# Shaping a minibinder for a Streptomyces acyl carrier protein

The target is an acyl carrier protein from an unclassified Streptomyces, a member of the family that holds growing chains during fatty acid and polyketide synthesis.

Target sequence: MSGPPPDRDRARETTQAMARIVAARLERSGVRGIPADALSDDPRLSRLDFAALGLNSVDWMGLATEVEDAFGIELPDEVLLDPEHRSVAGWSEHVHHLIRPRTATAAEPERGIDDDARGKKGDPCE

The site is mostly helical. The target's Val58, Trp60, Met61, Ala64, Leu80 and Leu81 form a hydrophobic patch, with polar Asn56 and Ser57 on one side and acidic Glu68, Asp69, Glu74 and Asp77 on the other. The binder is a helical protein of 66 residues.

Starting binder: SPPLSPELREAVEAIYSLLVRRQDPEQGFELLEGLKKIVEEEGNEGYWRAYKEAEARFKAYVAARQ

Co-folded model of the target and the binder:
């Protein structure tokens, strides 16, 4: 079972990144102090509509620009406009599908380019 | 009318950014119409003013690119 990480690990990373963005907005708006880990790990929170978390329309439109910038994607109109998708879990699922699946068959180890500068400890090697 | 608060000015910039970054202006206008309904139903006059400002800026942006 040693191979590149499964797609589910990448989906979890997407959800965790989304949760950090949403948590930061909630704190900035002064609505709630919900930790990002709770937003990513507790389905009762990750599935809540952003309005139920206390964000108004201009808040989550701001979130949308931040998410598009952070992931380098464009959220489809139906994702932005449909309250059933408007949650940490819902937007994360769509973002994950929008990020191009890379053939991780050759996740090239980068050691050849700079392995001499960035080895692990024990650098008497080279 | 009174000037928009800094928070609402940021909202104008966010809405405008969503519109101009769509793949083409037609898709931007489609999003604009969907956002209109959401902001209208919320019933907040400040959010409506921010929406109208973003709408006007987006229309000017599209006209300038013709």
């Amino acid at each position: 079972m040693s191979g590149p990480p499964p797609d589910r690990d990448r989906a979890r990373e997407t959800t965790q990144a989304m949760a950090r963005i949403v948590a930061a907005r909630l704190e900035r708006s002064g609505v709630r102090g919900i930790p990002a880990d709770a937003l990513s790990d507790d389905p009762r929170l990750s599935r809540l509509d952003f309005a139920a978390l206390g964000l108004n329309s201009v808040d989550w439109m701001g979130l949308a620009t931040e998410v598009e910038d952070a992931f380098g994607i464009e959220l489809p109109d139906e994702v932005l406009l449909d309250p059933e998708h408007r949650s940490v879990a819902g937007w994360s699922e769509h973002v994950h599908h929008l990020i191009r699946p890379r053939t991780a068959t050759a996740a090239e180890p980068e050691r050849g380019i700079d392995d001499d500068a960035r080895g692990k400890k024990g650098d008497p090697c080279e | 009318s009174p000037p928009l608060s800094p928070e609402l000015r940021e909202a104008v910039e966010a809405i405008y950014s969503l519109l101009v970054r769509r793949q083409d202006p037609e898709q931007g206008f489609e999003l604009l119409e969907g956002l209109k309904k959401i902001v209208e139903e919320e019933g907040n006059e400040g959010y409506w003013r921010a929406y109208k400002e973003a709408e006007a800026r987006f229309k000017a942006y599209v006209a300038a690119r013709q």

Nothing here was tested at the bench: the structures and all effects on binding are model predictions. Each trial alters the current lead, the best binder so far, and is compared with it.

## The acidic edge and its neighbors

The first trial is R21K/R22E. The binder's Arg21, on helix 1, forms salt bridges with the target's Glu68 and Asp69. Arg22, in the following loop, pairs with target Glu68 and Glu74 and hydrogen-bonds to the backbone of Leu75. This binder is predicted to bind far more weakly than the lead. Lys21 keeps the salt bridges, but Glu22 loses the arginine's contacts and sits near the target's Asp77. The charge reversal is the likelier culprit, though the pair cannot prove it.

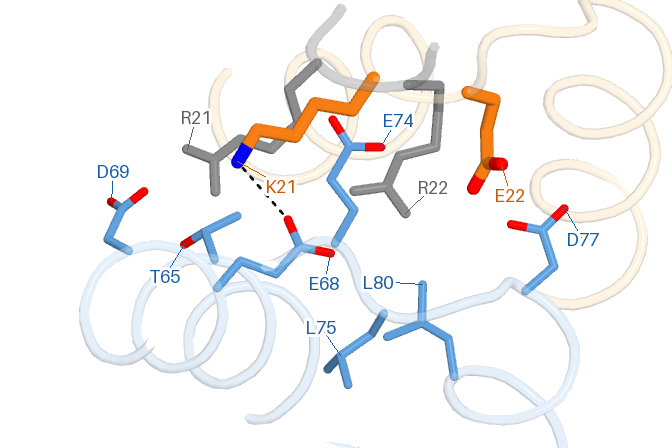
R21K/R22E near target Glu68, Asp69, Glu74 and Asp77, with old side chains in gray, new ones in orange and target residues in blue. The close-ups each come from a single predicted structure, whose polar contacts are dashed; the text follows the consensus of the predictions, so the two can differ.

Next comes Q23Y/L31F. The binder's Gln23 only grazes target Glu74, while Leu31, on helix 2, nestles against Asp77, Leu80 and Leu81. The predicted verdict is sharply reduced binding. The model cannot place this binder with confidence. An aromatic ring may crowd the leucine's niche, but either change could be responsible.

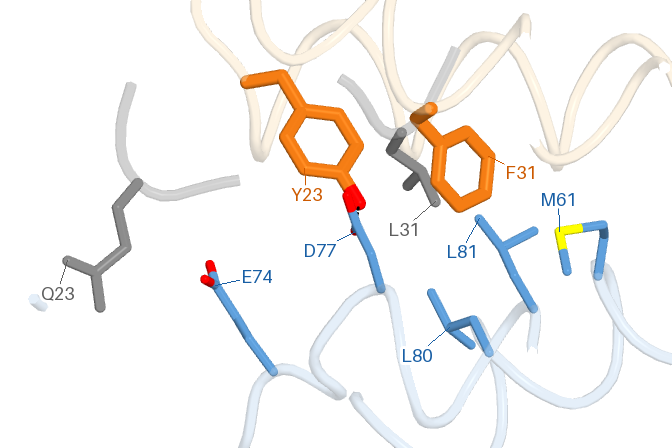
Q23Y/L31F with target Met61, Glu74, Asp77, Leu80 and Leu81.

R21E reverses the charge of the binder arginine that bridges to target Glu68 and Asp69. Its computed affinity comes out behind the lead's. Glu21 touches the target's Glu74 but also lies close to Glu68, so attraction has probably become repulsion. A new salt bridge from binder Arg22 to target Asp77 does not make up the difference.

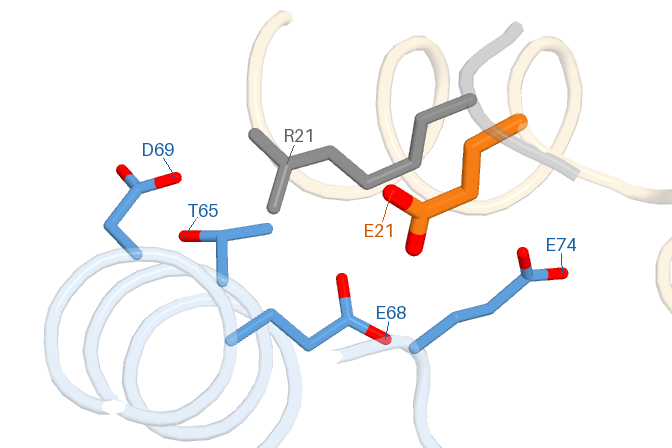
R21E with target Thr65, Glu68, Asp69 and Glu74.

E30D shortens a helix 2 glutamate that sits near the like charge of target Asp77. The model marks it as affinity-neutral. Asp30 hardly reaches Asp77, which suggests that the original repulsion costs little.

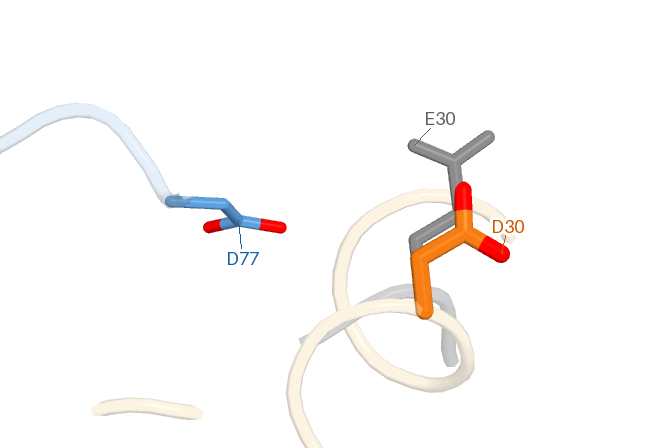
E30D beside target Asp77.

## The hydrophobic patch and its rim

L18F enlarges a helix 1 leucine that rests on the target's Met61, Ala64 and Thr65. This variant is expected to bind much less tightly than the lead. The ring keeps target Ala64 but trades Met61 and Thr65 for Glu68 and Leu80, while the binder's Leu31 loses its own contact with Leu80. Phenylalanine seems too bulky here, intruding on a neighbor's space.

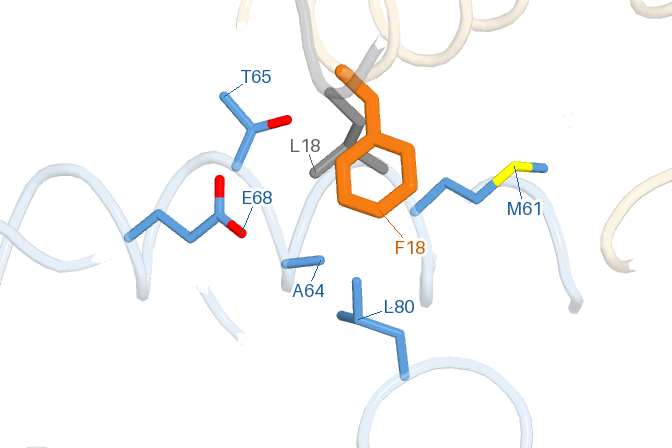
L18F with target Met61, Ala64, Thr65, Glu68 and Leu80.

Y47P replaces a helix 3 tyrosine that hydrogen-bonds to target Asn56 and leans against Asn56 and Val58. Predicted affinity improves, and this becomes the current lead. Pro47 retains only the Val58 contact, and the binder's Ala14 now meets target Thr65. The hydrogen bond appears dispensable. A compact, rigid residue may let the binder settle more closely, although the contacts do not fully explain the gain.

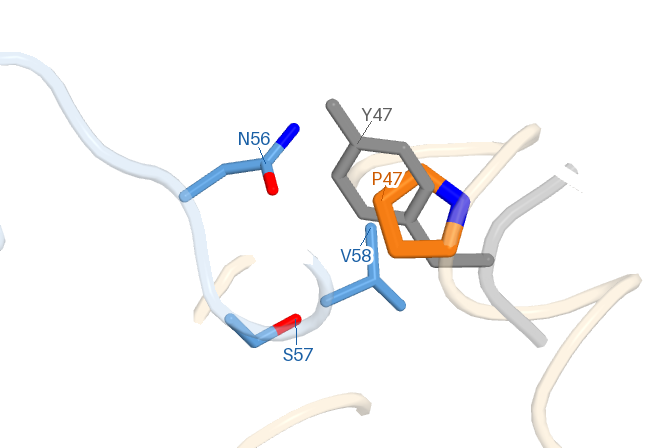
Y47P with target Asn56, Ser57 and Val58.

I38W, made with Pro47 in place, puts a large ring where a helix 2 isoleucine meets target Trp60 and Leu81. This binder is modelled to bind more weakly than the lead. Trp38 reaches the target's Asn56, Ser57, Trp60 and Arg86 but leaves Leu81, and helix 1 picks up contacts too. Touching more is evidently not enough: the ring may be swapping a snug hydrophobic fit for more polar surroundings.

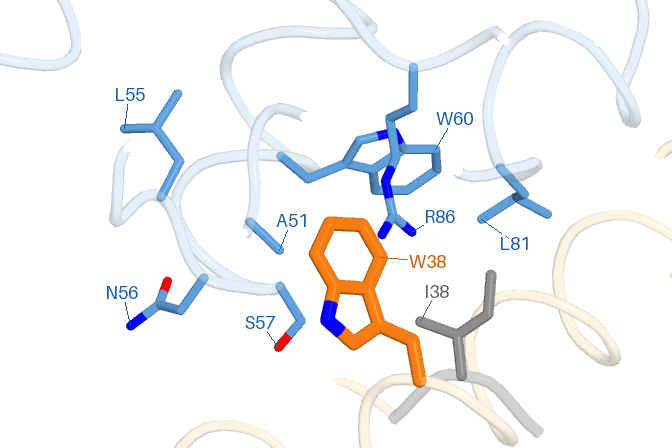
I38W with target Asn56, Ser57, Trp60, Leu81 and Arg86.

A14W/P47F enlarges two small binder residues, Ala14 against target Thr65 and Pro47 against Val58. The computed verdict is greatly reduced binding, and no reliable arrangement of the complex emerges. The starting design accommodates an aromatic residue at 47, so crowding by Trp14 is the more plausible cause, though it is not tested alone.

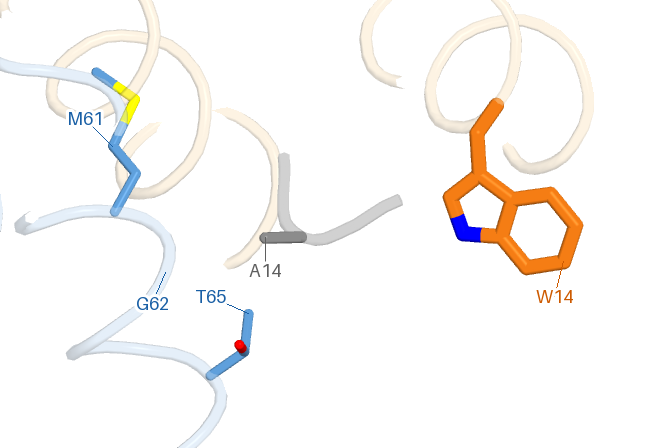
A14W, laid onto the earlier design's pose, with target Met61, Gly62 and Thr65.

## Around Glu74 and Asp77

Q23K adds a positive charge where the binder's loop brushes target Glu74. Its predicted affinity comes out even with the lead's, and Gln23 stays. The lysine also makes only glancing contact, so it is probably too peripheral to profit from the nearby acid.

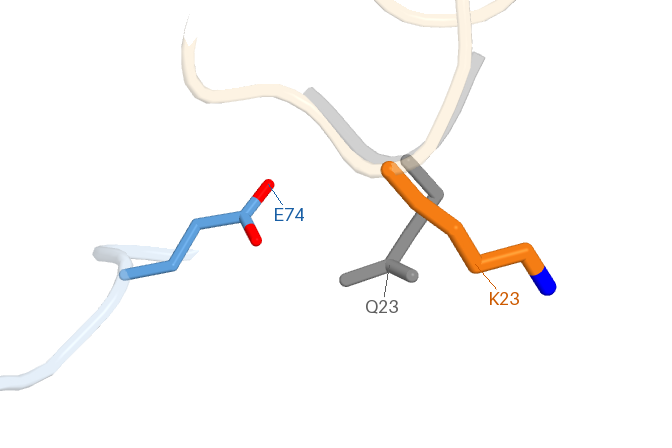
Q23K beside target Glu74.

L31R puts a charge in place of the binder leucine lying against target Asp77, Leu80 and Leu81. The model marks it as strongly affinity-reducing and finds no trustworthy pose. Asp77 might look like a partner for arginine, but the two target leucines likely call for a nonpolar neighbor.

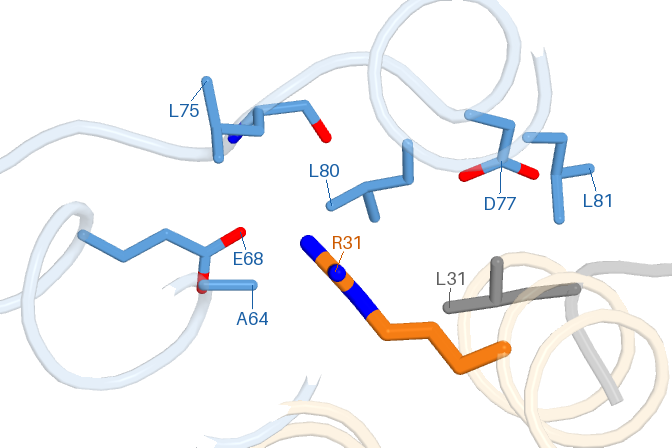
L31R, laid onto the earlier design's pose, with target Leu75, Asp77, Leu80 and Leu81.

R22K keeps the charge of a binder arginine that, in the current lead, bridges to target Glu68, Glu74 and Asp77 and bonds to the Leu75 backbone. The variant is predicted to bind far less tightly, with no dependable placement on the target. Charge alone appears insufficient. Arginine's flat guanidinium group can hydrogen-bond in several directions, a network that lysine's shorter side chain probably cannot span.

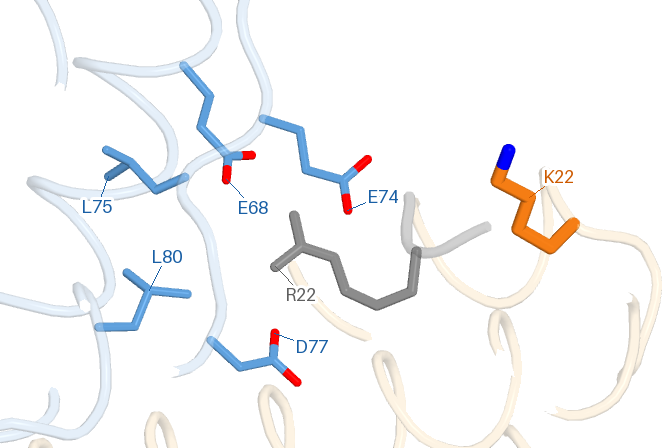
R22K, laid onto the earlier design's pose, with target Glu68, Glu74, Leu75 and Asp77.

## From Ser57 to Met61

I15V/I38T trims two binder isoleucines: Ile15, which touches target Met61, and Ile38, which touches Trp60 and Leu81. Expected affinity is reduced. Val15 still reaches Met61, while Thr38 keeps Trp60 but loses Leu81. That loss echoes I38W and may be the reason, although Val15 could contribute.

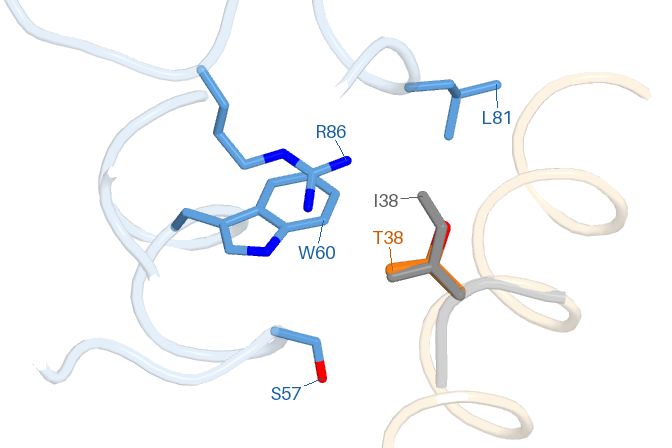
I38T, from the I15V/I38T variant, with target Ser57, Trp60, Leu81 and Arg86.

Q23Y/E42S alters the binder's glutamine beside target Glu74 and its Glu42, which lies against Asn56 and hydrogen-bonds to both the side chain and backbone of Ser57. This binder is computed to bind far more weakly than the lead. Neither new residue holds a stable contact. Serine is probably too short to preserve the Ser57 bonds, but Tyr23 appears in another badly weakened variant and may share the blame.

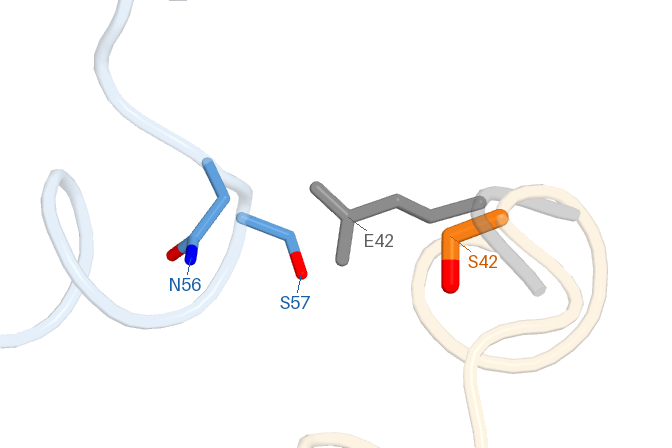
E42S, from the Q23Y/E42S variant, with target Asn56 and Ser57.

V39A shrinks a helix 2 valine that only skims target Ser57 and Met61. The predicted verdict is reduced binding. Ala39 has no lasting contact, and although the binder's Tyr51 gains a hydrogen bond to target Ser57, its Ala14 and Leu18 slip off Thr65. The valine may help seat the surrounding side chains.

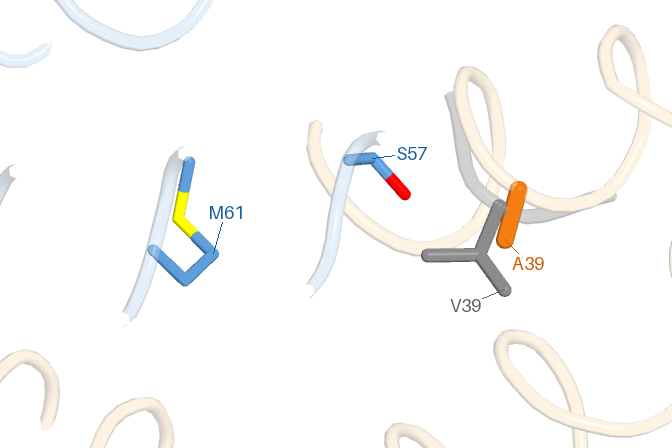
V39A with target Ser57 and Met61.

## Along helix 1 and across to helix 3

I15T/R21G changes the binder's isoleucine on target Met61 and its arginine paired with Glu68 and Asp69. Modelled affinity comes out far behind the lead's. Thr15 still touches Met61, but Gly21 forms no salt bridges, and binder Leu35 loses target Leu81. Lost charge pairing, glycine's tendency to loosen helices and a polar group on the hydrophobic patch could all contribute.

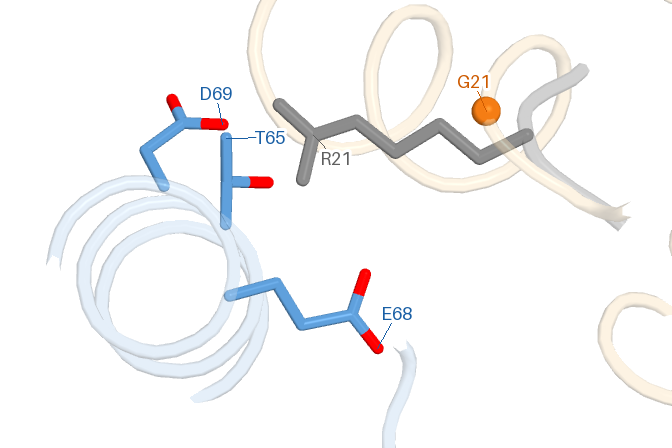
R21G, from the I15T/R21G variant, with target Thr65, Glu68 and Asp69.

L8I swaps in an isomer for a binder leucine in faint contact with target Val58. The model marks it as strongly affinity-reducing. Ile8 has no steady contact, the binder shifts on the target, and its Arg22 loses the salt bridge to Glu68. So slight a contact hardly explains this; branching closer to the backbone may disturb the binder's own packing.

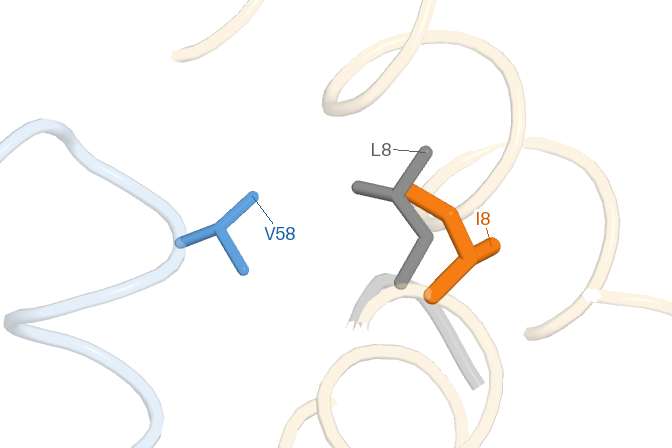
L8I beside target Val58.

F29E/Y51F changes Phe29 on helix 2 and Tyr51 on helix 3, neither of which consistently touches the target. The variant is predicted to bind more tightly and becomes the current lead. Glu29 stays out of contact, while Phe51 settles against target Met61. The binder's Ile15 also gains target Val58 and its Leu35 gains Trp60, though Leu18 lets go of Thr65. Removing the hydroxyl plausibly suits the ring to the hydrophobic patch, but an indirect effect of Glu29 cannot be excluded.

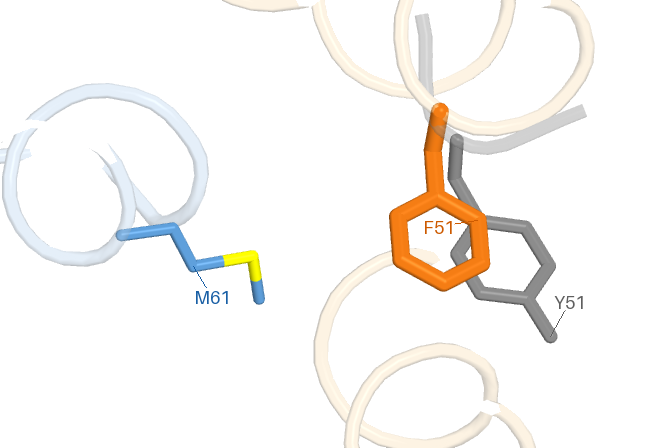
Y51F, from the F29E/Y51F variant, with target Met61.

## The whole interface

The best design carries F29E/Y47P/Y51F. It is predicted to bind far better than the starting binder, and its interface is modelled with confidence.

Final binder: SPPLSPELREAVEAIYSLLVRRQDPEQGEELLEGLKKIVEEEGNEGPWRAFKEAEARFKAYVAARQ

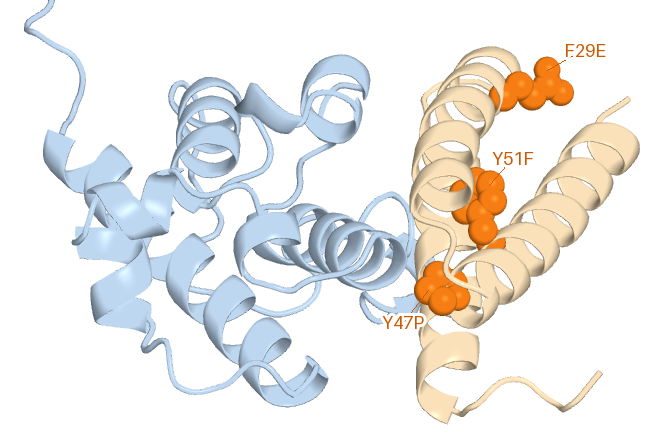
The final complex, with the target in pale blue, the binder in pale orange and side chains that differ from the start as orange spheres.

## What this target wants

The predictions favor closely fitted nonpolar side chains over the target's hydrophobic patch. The binder's Ile15, Leu35, Val39 and Phe51 gather around target Met61, with Leu18 on Ala64, Leu31 on Leu80 and Leu81, Ile38 on Trp60 and Leu81, and Pro47 on Val58. They also favor keeping Leu8 and, less certainly, a small residue at 14.

At the acidic edge, the model prefers a positive charge at binder position 21 and specifically arginine at 22. On the opposite side, Glu42 is probably worth keeping for its hydrogen bonds to target Ser57. Lysine at 23 and aspartate at 30 make little predicted difference.

The predictions argue against acidic residues at binder positions 21 and 22, large rings at 18 and 38, arginine at 31, and trimming the side chains that cover the patch.